Biochemist: The target is a YbaB/EbfC DNA-binding family protein from Actinokineospora: MSSPESMLAGFQAQIEAKLRQADELRAVTERLRVTETSADSSVTVVVDATGNVADLRLTHAALDKAPDEVAASILTVLRTAQAKVGDRVRESVAPLIGGDSETMGMLMAGYDDRFGRAEPQTPPARPRDDDDFDQRDSWLD

The starting minibinder is: MSEKNEEIKEKFYELVRKFLKAIDRFREAYKTYGPSPETRKELEKIEKLFEEIKELAEKFKDSLFNLSAFFEEIIEIIENLIKFLKKIN

Structure prediction before any mutation:
């Protein structure tokens, strides 16, 4: 029933609104950070809204571990941080696009596909070697 | 956002704005002539711009993934718009 003119104007308005929403999401999430720390506090990783590493901090306790143990701990903490970014973005963006909108669903699926979903109230992930104290270097420290 | 990612985002927006200007030209030609050589010419330009938009979005899907939900929605809207243009042209 709509005229061709009305239909085209409708499509253009939808496109313009989506561009504005994308810009608003970027502005709201620009300073968002997720910080995760290992169970023994030896490794801390900070990620941004895209899941990129913004900071990595190690204590002396981390440096007393075997190199492979440190690397595994860093990756575990990083993955834990990345898995929480989606929820933090959802919280920040919900006032802009609605918590149950189709756009929110697509946005969250993108985070889930890249980083997986963090479980609510899950205890902090233990280091990969929490049951493996027999590595010579880590045990002697 | 990195300087490269900001540049890519701006290029995507620029392409979409060029697409919208091409839609405006199609509207004017259609209003004046109806389906015509003029509207077919504009539709061809519109389709070329859409291919560029899709290529850019796909090339940088991972580096701008938090914006890709919006880019995918824009692409869906454009697909439906082009389908509509082909129907009336």
């Amino acid at each position: 029933m709509s005229s061709p003119e009305s239909m085209l104007a409708g499509f253009q308005a939808q496109i313009e609104a989506k561009l504005r929403q994308a810009d608003e999401l970027r502005a709201v999430t620009e300073r968002l950070r997720v910080t995760e720390t290992s169970a023994d506090s030896s490794v801390t990783v900070v990620v941004d809204a895209t899941g990129n590493v913004a900071d990595l901090r190690l204590t002396h306790a981390a440096l007393d571990k075997a190199p492979d143990e440190v690397a595994a701990s860093i990756l575990t903490v990083l993955r834990t941080a990345q898995a929480k970014v989606g929820d933090r973005v959802r919280e920040s963006v919900a006032p802009l696009i609605g918590g149950d909108s189709e756009t929110m669903g697509m946005l969250m699926a993108g985070y889930d596909d890249r980083f997986g979903r963090a479980e609510p109230q899950t205890p902090p992930a233990r280091p990969r070697d929490d049951d493996d104290f027999d590595q010579r270097d880590s045990w002697l420290d | 956002m990195s300087e490269k990612n900001e540049e890519i985002k701006e290029k995507f927006y620029e392409l979409v704005r060029k697409f919208l200007k091409a839609i405006d030209r199609f509207r004017e030609a259609y209003k004046t002539y109806g389906p015509s050589p003029e509207t077919r010419k504009e539709l061809e330009k519109i389709e070329k711009l859409f291919e560029e938009i899709k290529e850019l979005a796909e090339k940088f899907k991972d580096s701008l993934f938090n914006l890709s939900a919006f880019f995918e929605e824009i692409i869906e809207i454009i697909e439906n718009l082009i389908k509509f243009l082909k129907k009336i042209n």

Where do they meet?

Structural biologist: Binder helices 1 and 2 lie along a helical stretch of the target, covering its hydrophobic L8, F11, I15 and L19 and its polar Q12 and K18. Helix 2 also reaches a patch around target M106, Y111 and R114. All structures and binding effects here are predicted, with nothing measured.

Biochemist: Would the binder swaps F65→W + N66→I + F70→I disrupt binding?

Structural biologist: No, predicted binding improves, and this variant becomes the incumbent. Binder N66 touched only target Y111, whereas isoleucine adds L25, A49, T50 and L107. Binder W65 loses target F115, and I70 gains target K18. Extra hydrophobic packing at 66 may help, but no swap is tested alone.

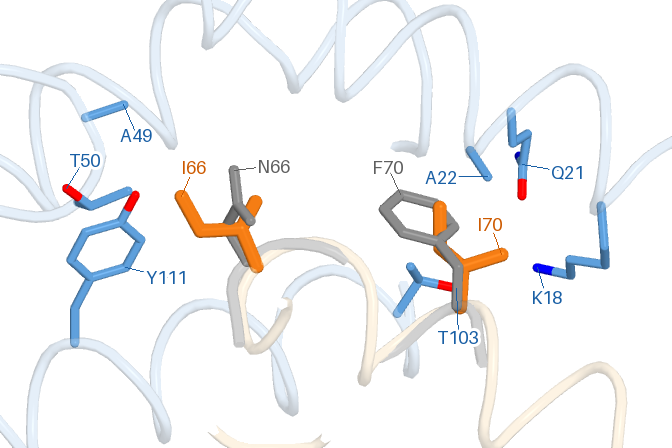
Binder F70→I and N66→I, with old side chains gray, new ones orange, and target residues including K18, A49, T50 and Y111 blue. Only one of the repeated predictions is pictured each time, with dashes for its possible hydrogen bonds; the text counts only contacts that most of the models share.

Biochemist: What is the net effect of L81→A on the incumbent?

Structural biologist: Essentially none is predicted, so leucine stays. Alanine still touches target F11, suggesting that a long side chain is dispensable here.

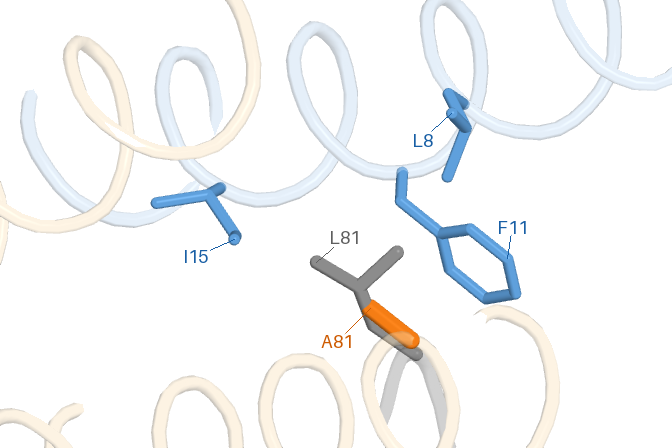
Binder L81→A beside target L8, F11 and I15.

Biochemist: Could I66→L + F71→H + L85→F cost the binder some grip?

Structural biologist: Yes, the modelled grip loosens, and the variant is dropped. Leucine at 66 keeps target Y111 and gains T29 but loses L25, A49, T50 and L107. Binder 71 loses a marginal contact, while 85 still meets target L8. Isoleucine's branching may fit better at 66, though the other swaps could contribute.

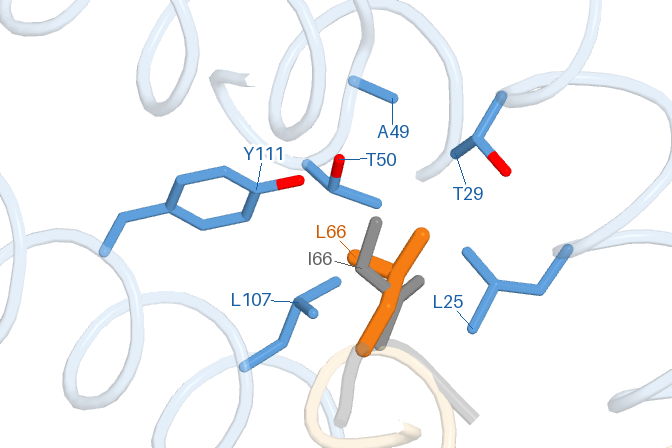
Binder I66→L among target L25, T29, A49, T50, L107 and Y111.

Biochemist: Does L67→F sacrifice binding strength?

Structural biologist: No, predicted strength is preserved, and the incumbent stands. The ring keeps leucine's contacts with target L25 and R26 but gives up A22.

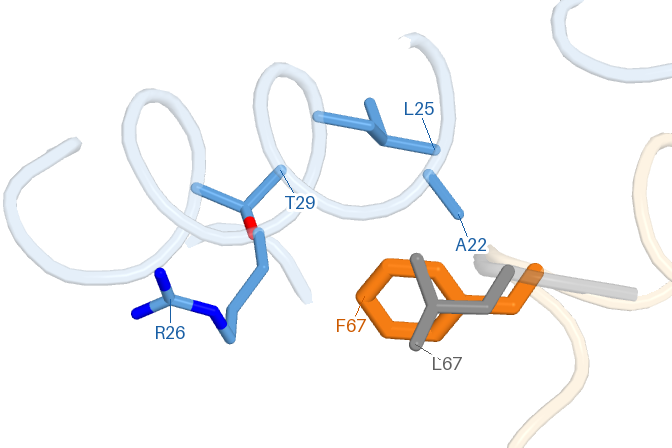
Binder L67→F near target A22, L25, R26 and T29.

Biochemist: Tell me what W65→Y + E73→T + I77→D does to affinity.

Structural biologist: It lowers predicted affinity, so none is kept. Binder Y65 loses target T50 and G110, and threonine at 73 forfeits the salt bridge to target K18. Binder D77 bridges to that lysine instead, but puts negative charge beside the target's hydrophobic I15 and acidic E102. Any of these could hurt.

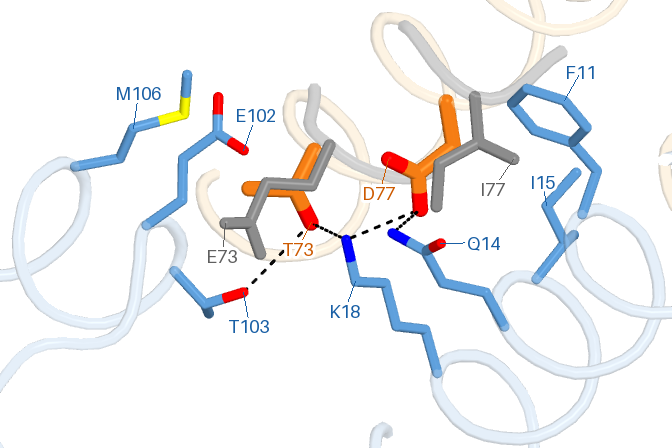
Binder E73→T and I77→D with target Q14, I15, K18, E102 and T103.

Biochemist: Is binding diminished in the E52→M variant?

Structural biologist: No, computed binding is about the same, and the incumbent remains. Neither side chain makes lasting contact with the target, which probably explains it.

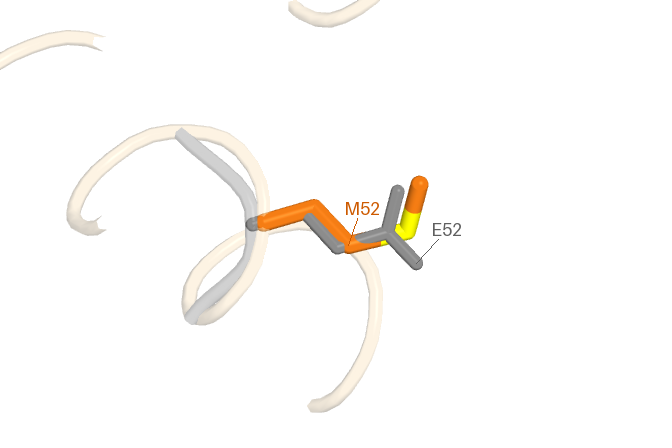
Binder E52→M, with no target residue near enough to draw.

Biochemist: Would L85→W disrupt binding?

Structural biologist: No, predicted binding looks undisturbed. Tryptophan rests against target L8 just as leucine does, and its bulk brings no evident benefit, so leucine stays.

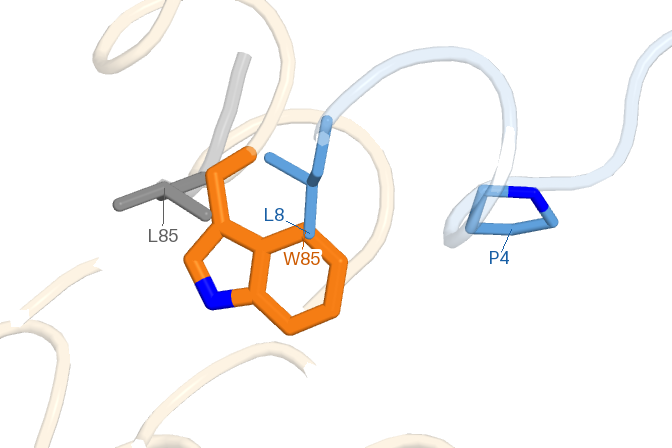
Binder L85→W near target P4 and L8.

Biochemist: What is the net effect of A69→F?

Structural biologist: No real change is predicted, and the swap is set aside. Like alanine, the ring contacts target M106 and L107, reaching no new partner, while binder I70 loses target T103.

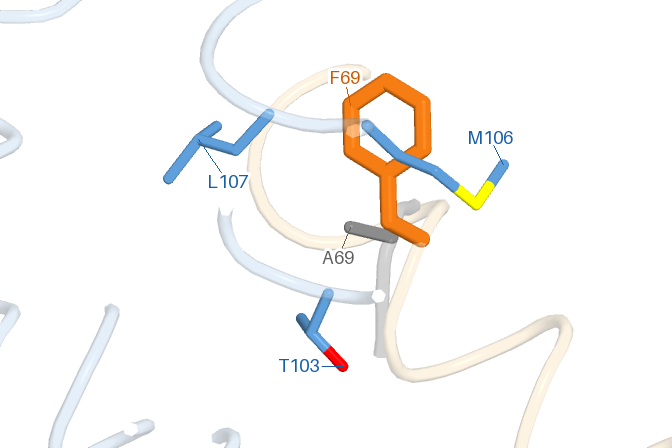
Binder A69→F beside target T103, M106 and L107.

Biochemist: Could A69→P cost some grip?

Structural biologist: No, the modelled grip tightens, and P69 joins the incumbent. Proline touches the same target M106 and L107, so the contacts don't explain the gain. Its ring restricts the backbone and might favor a useful local shape.

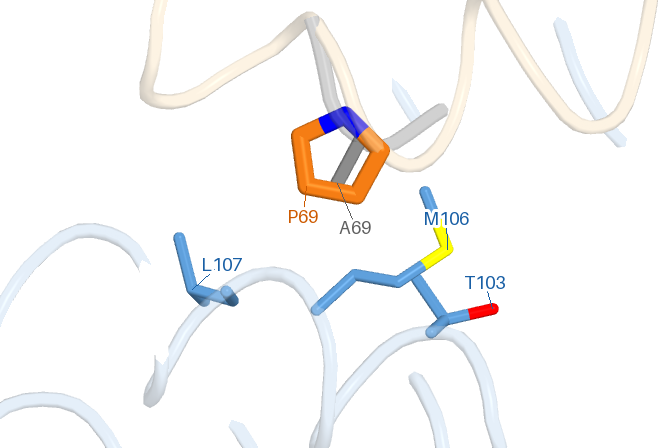
Binder A69→P beside target T103, M106 and L107.

Biochemist: Does K9→E sacrifice binding strength?

Structural biologist: No, predicted strength holds level, and lysine stays. Glutamate replaces repulsion from target R26 with a salt bridge, but sits near the target's acidic D23. The effects may cancel.

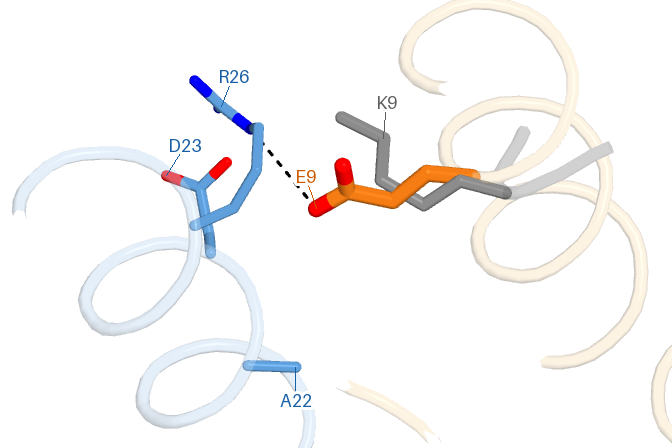
Binder K9→E near target A22, D23 and R26.

Biochemist: Tell me what R27→K + W65→Q + I88→E does to affinity.

Structural biologist: Predicted affinity falls, so the incumbent stands. Lysine at 27 keeps target L8 and Q12 but loses the salt bridge to E5. Glutamine at 65 hydrogen-bonds to target R114 but no longer covers G110 and Y111. Binder 88 only grazes target P4 either way. The lost bridge and lost aromatic packing are both plausible causes.

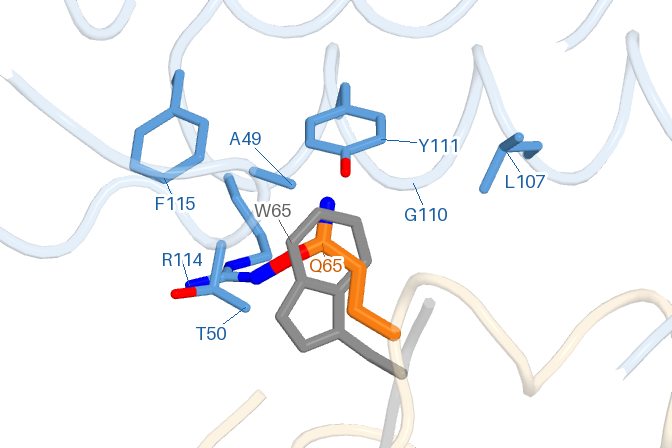
Binder W65→Q with target residues including G110, Y111 and R114.

Biochemist: Is binding diminished with D62→E + E73→Q + L81→A?

Structural biologist: No, it is predicted to be much the same, and nothing carries forward. Binder E62 preserves the salt bridge to target R114. Binder Q73 trades the bridge to target K18 for a hydrogen bond and still bonds to target T103, so charge at 73 seems optional. Alanine at 81 keeps target F11 but loses L8.

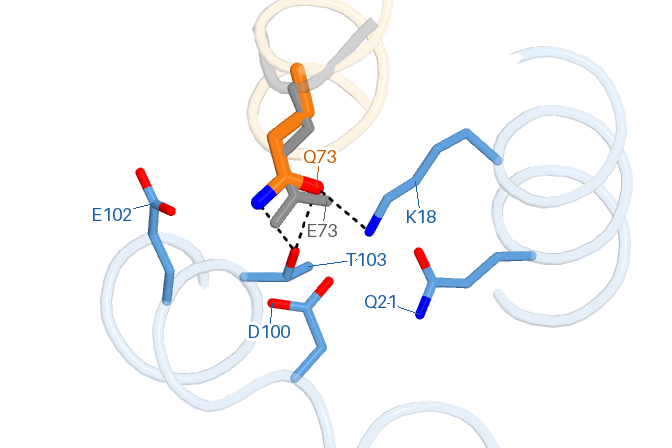
Binder E73→Q near target K18, E102 and T103.

Biochemist: Would L85→M disrupt binding?

Structural biologist: No, modelled binding looks unaffected, leaving the incumbent in place. Methionine also lies against target L8, which seems to accept various hydrophobic partners.

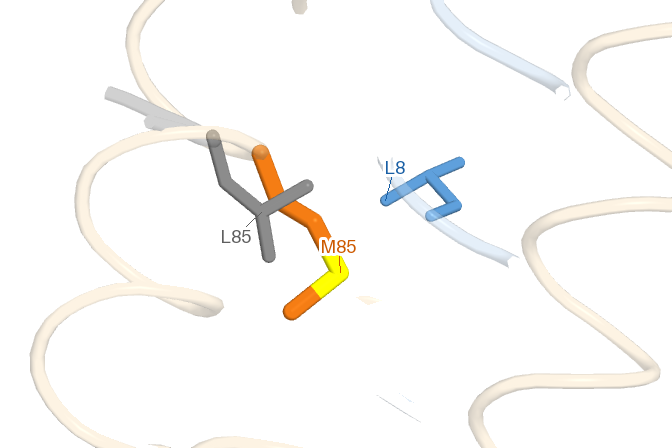
Binder L85→M beside target L8.

Biochemist: What is the net effect of K9→Y + I23→Y + I78→P?

Structural biologist: A large loss in predicted binding, and the variant is discarded. Binder Y9 gains hydrogen bonds to target D23, and binder Y23 bonds to the backbone of target L8. However, proline at 78 scarcely reaches target I15, and binder Y30 and L67 lose target P4 and A22, respectively. Proline lacks the backbone NH a helix uses and may distort helix 2 here, though the tyrosines could share the blame.

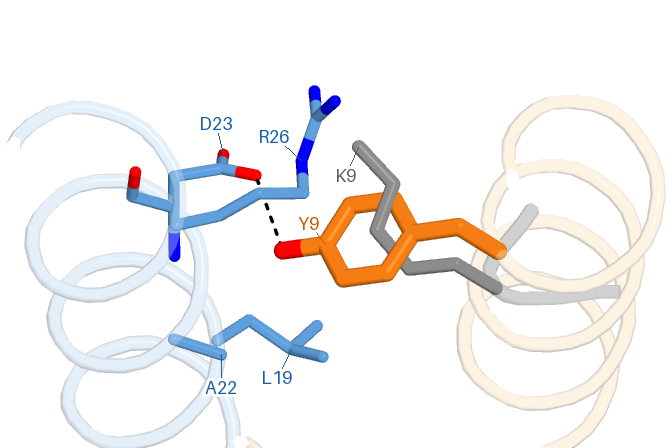
Binder K9→Y near target L19, A22, D23 and R26.

Biochemist: Could D24→E + I78→E + F84→M cost some grip?

Structural biologist: No, the predicted grip stays about as before, and the incumbent is retained. Binder E24 keeps the hydrogen bond to target Q12, and methionine at 84 holds target P4, M7 and F11 while losing L8. Glutamate at 78 largely lets go of target I15, so losing that contact alone probably doesn't explain the previous variant.

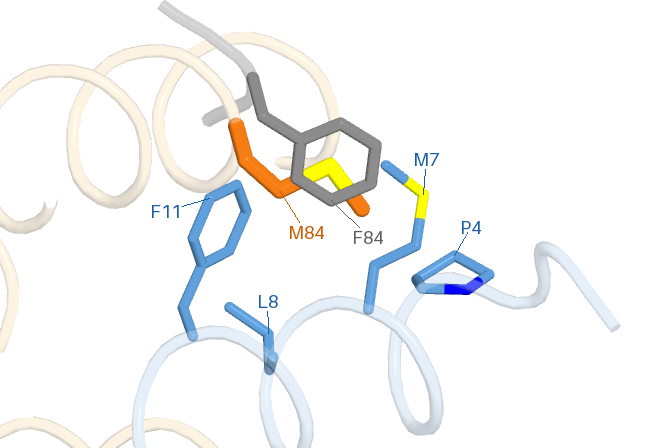
Binder F84→M among target P4, M7, L8 and F11.

Biochemist: Does F19→Y + P69→W + I77→V sacrifice binding strength?

Structural biologist: Yes, predicted strength drops sharply, and none is kept. Tryptophan at 69 leaves target M106 and L107 for T103, against which binder E73 no longer packs. Binder Y19 meets target I15 more fully, and valine at 77 keeps target Q14 and I15. Position 69 is a suspect, but it isn't isolated, and phenylalanine is tolerated there.

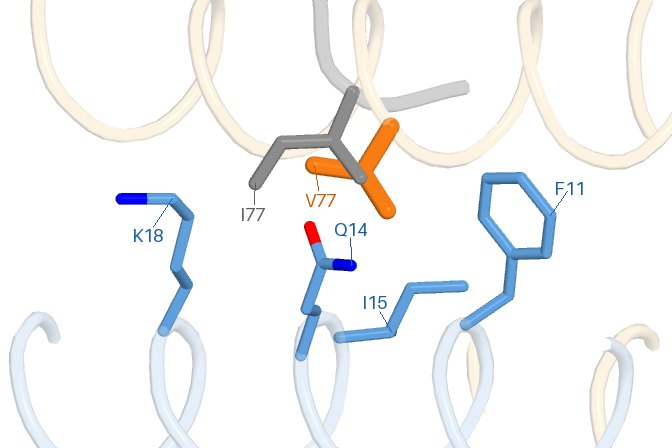
Binder I77→V near target F11, Q14, I15 and K18.

Biochemist: Which design is best overall?

Structural biologist: The one carrying F65→W + N66→I + A69→P + F70→I, predicted to bind far better than the start, with a confidently modelled interface: MSEKNEEIKEKFYELVRKFLKAIDRFREAYKTYGPSPETRKELEKIEKLFEEIKELAEKFKDSLWILSPIFEEIIEIIENLIKFLKKIN

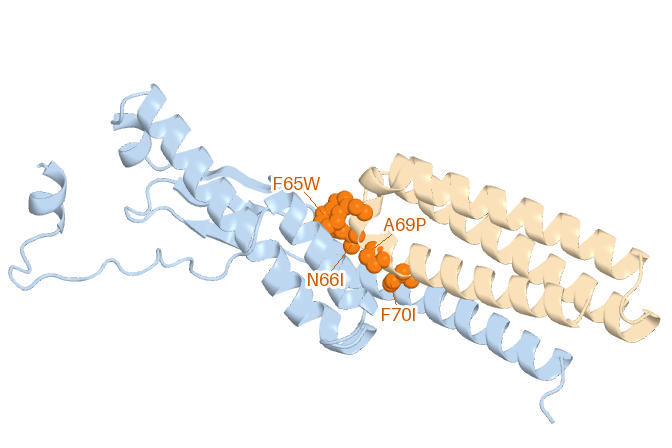
The final complex, with the target pale blue, the binder pale orange and side chains that differ from the start as orange spheres.

Biochemist: So what does this target want from a binder?

Structural biologist: The predictions favor a hydrophobic cluster on binder helix 2: W65 over target G110, Y111 and R114; I66 against target L25, A49 and T50; P69 on target M106 and L107; and I70 along target K18 to L25. Only proline's benefit is shown on its own.

Further along, binder I74, I77, L81, F84 and L85 cover the target's hydrophobic strip from L19 back to L8, with room for other nonpolar side chains at 81, 84 and 85. The favored design also pairs binder R27 with target E5, an acid at 62 with target R114, and hydrogen-bonding side chains at 24 and 73 with target Q12 and K18, respectively.

Judging from combined swaps, the predictions caution against shrinking the packing at 65 or 66, giving up R27's salt bridge, tryptophan at 69, aspartate at 77 and proline at 78. Extra bulk at 67 or 85 brings no predicted gain.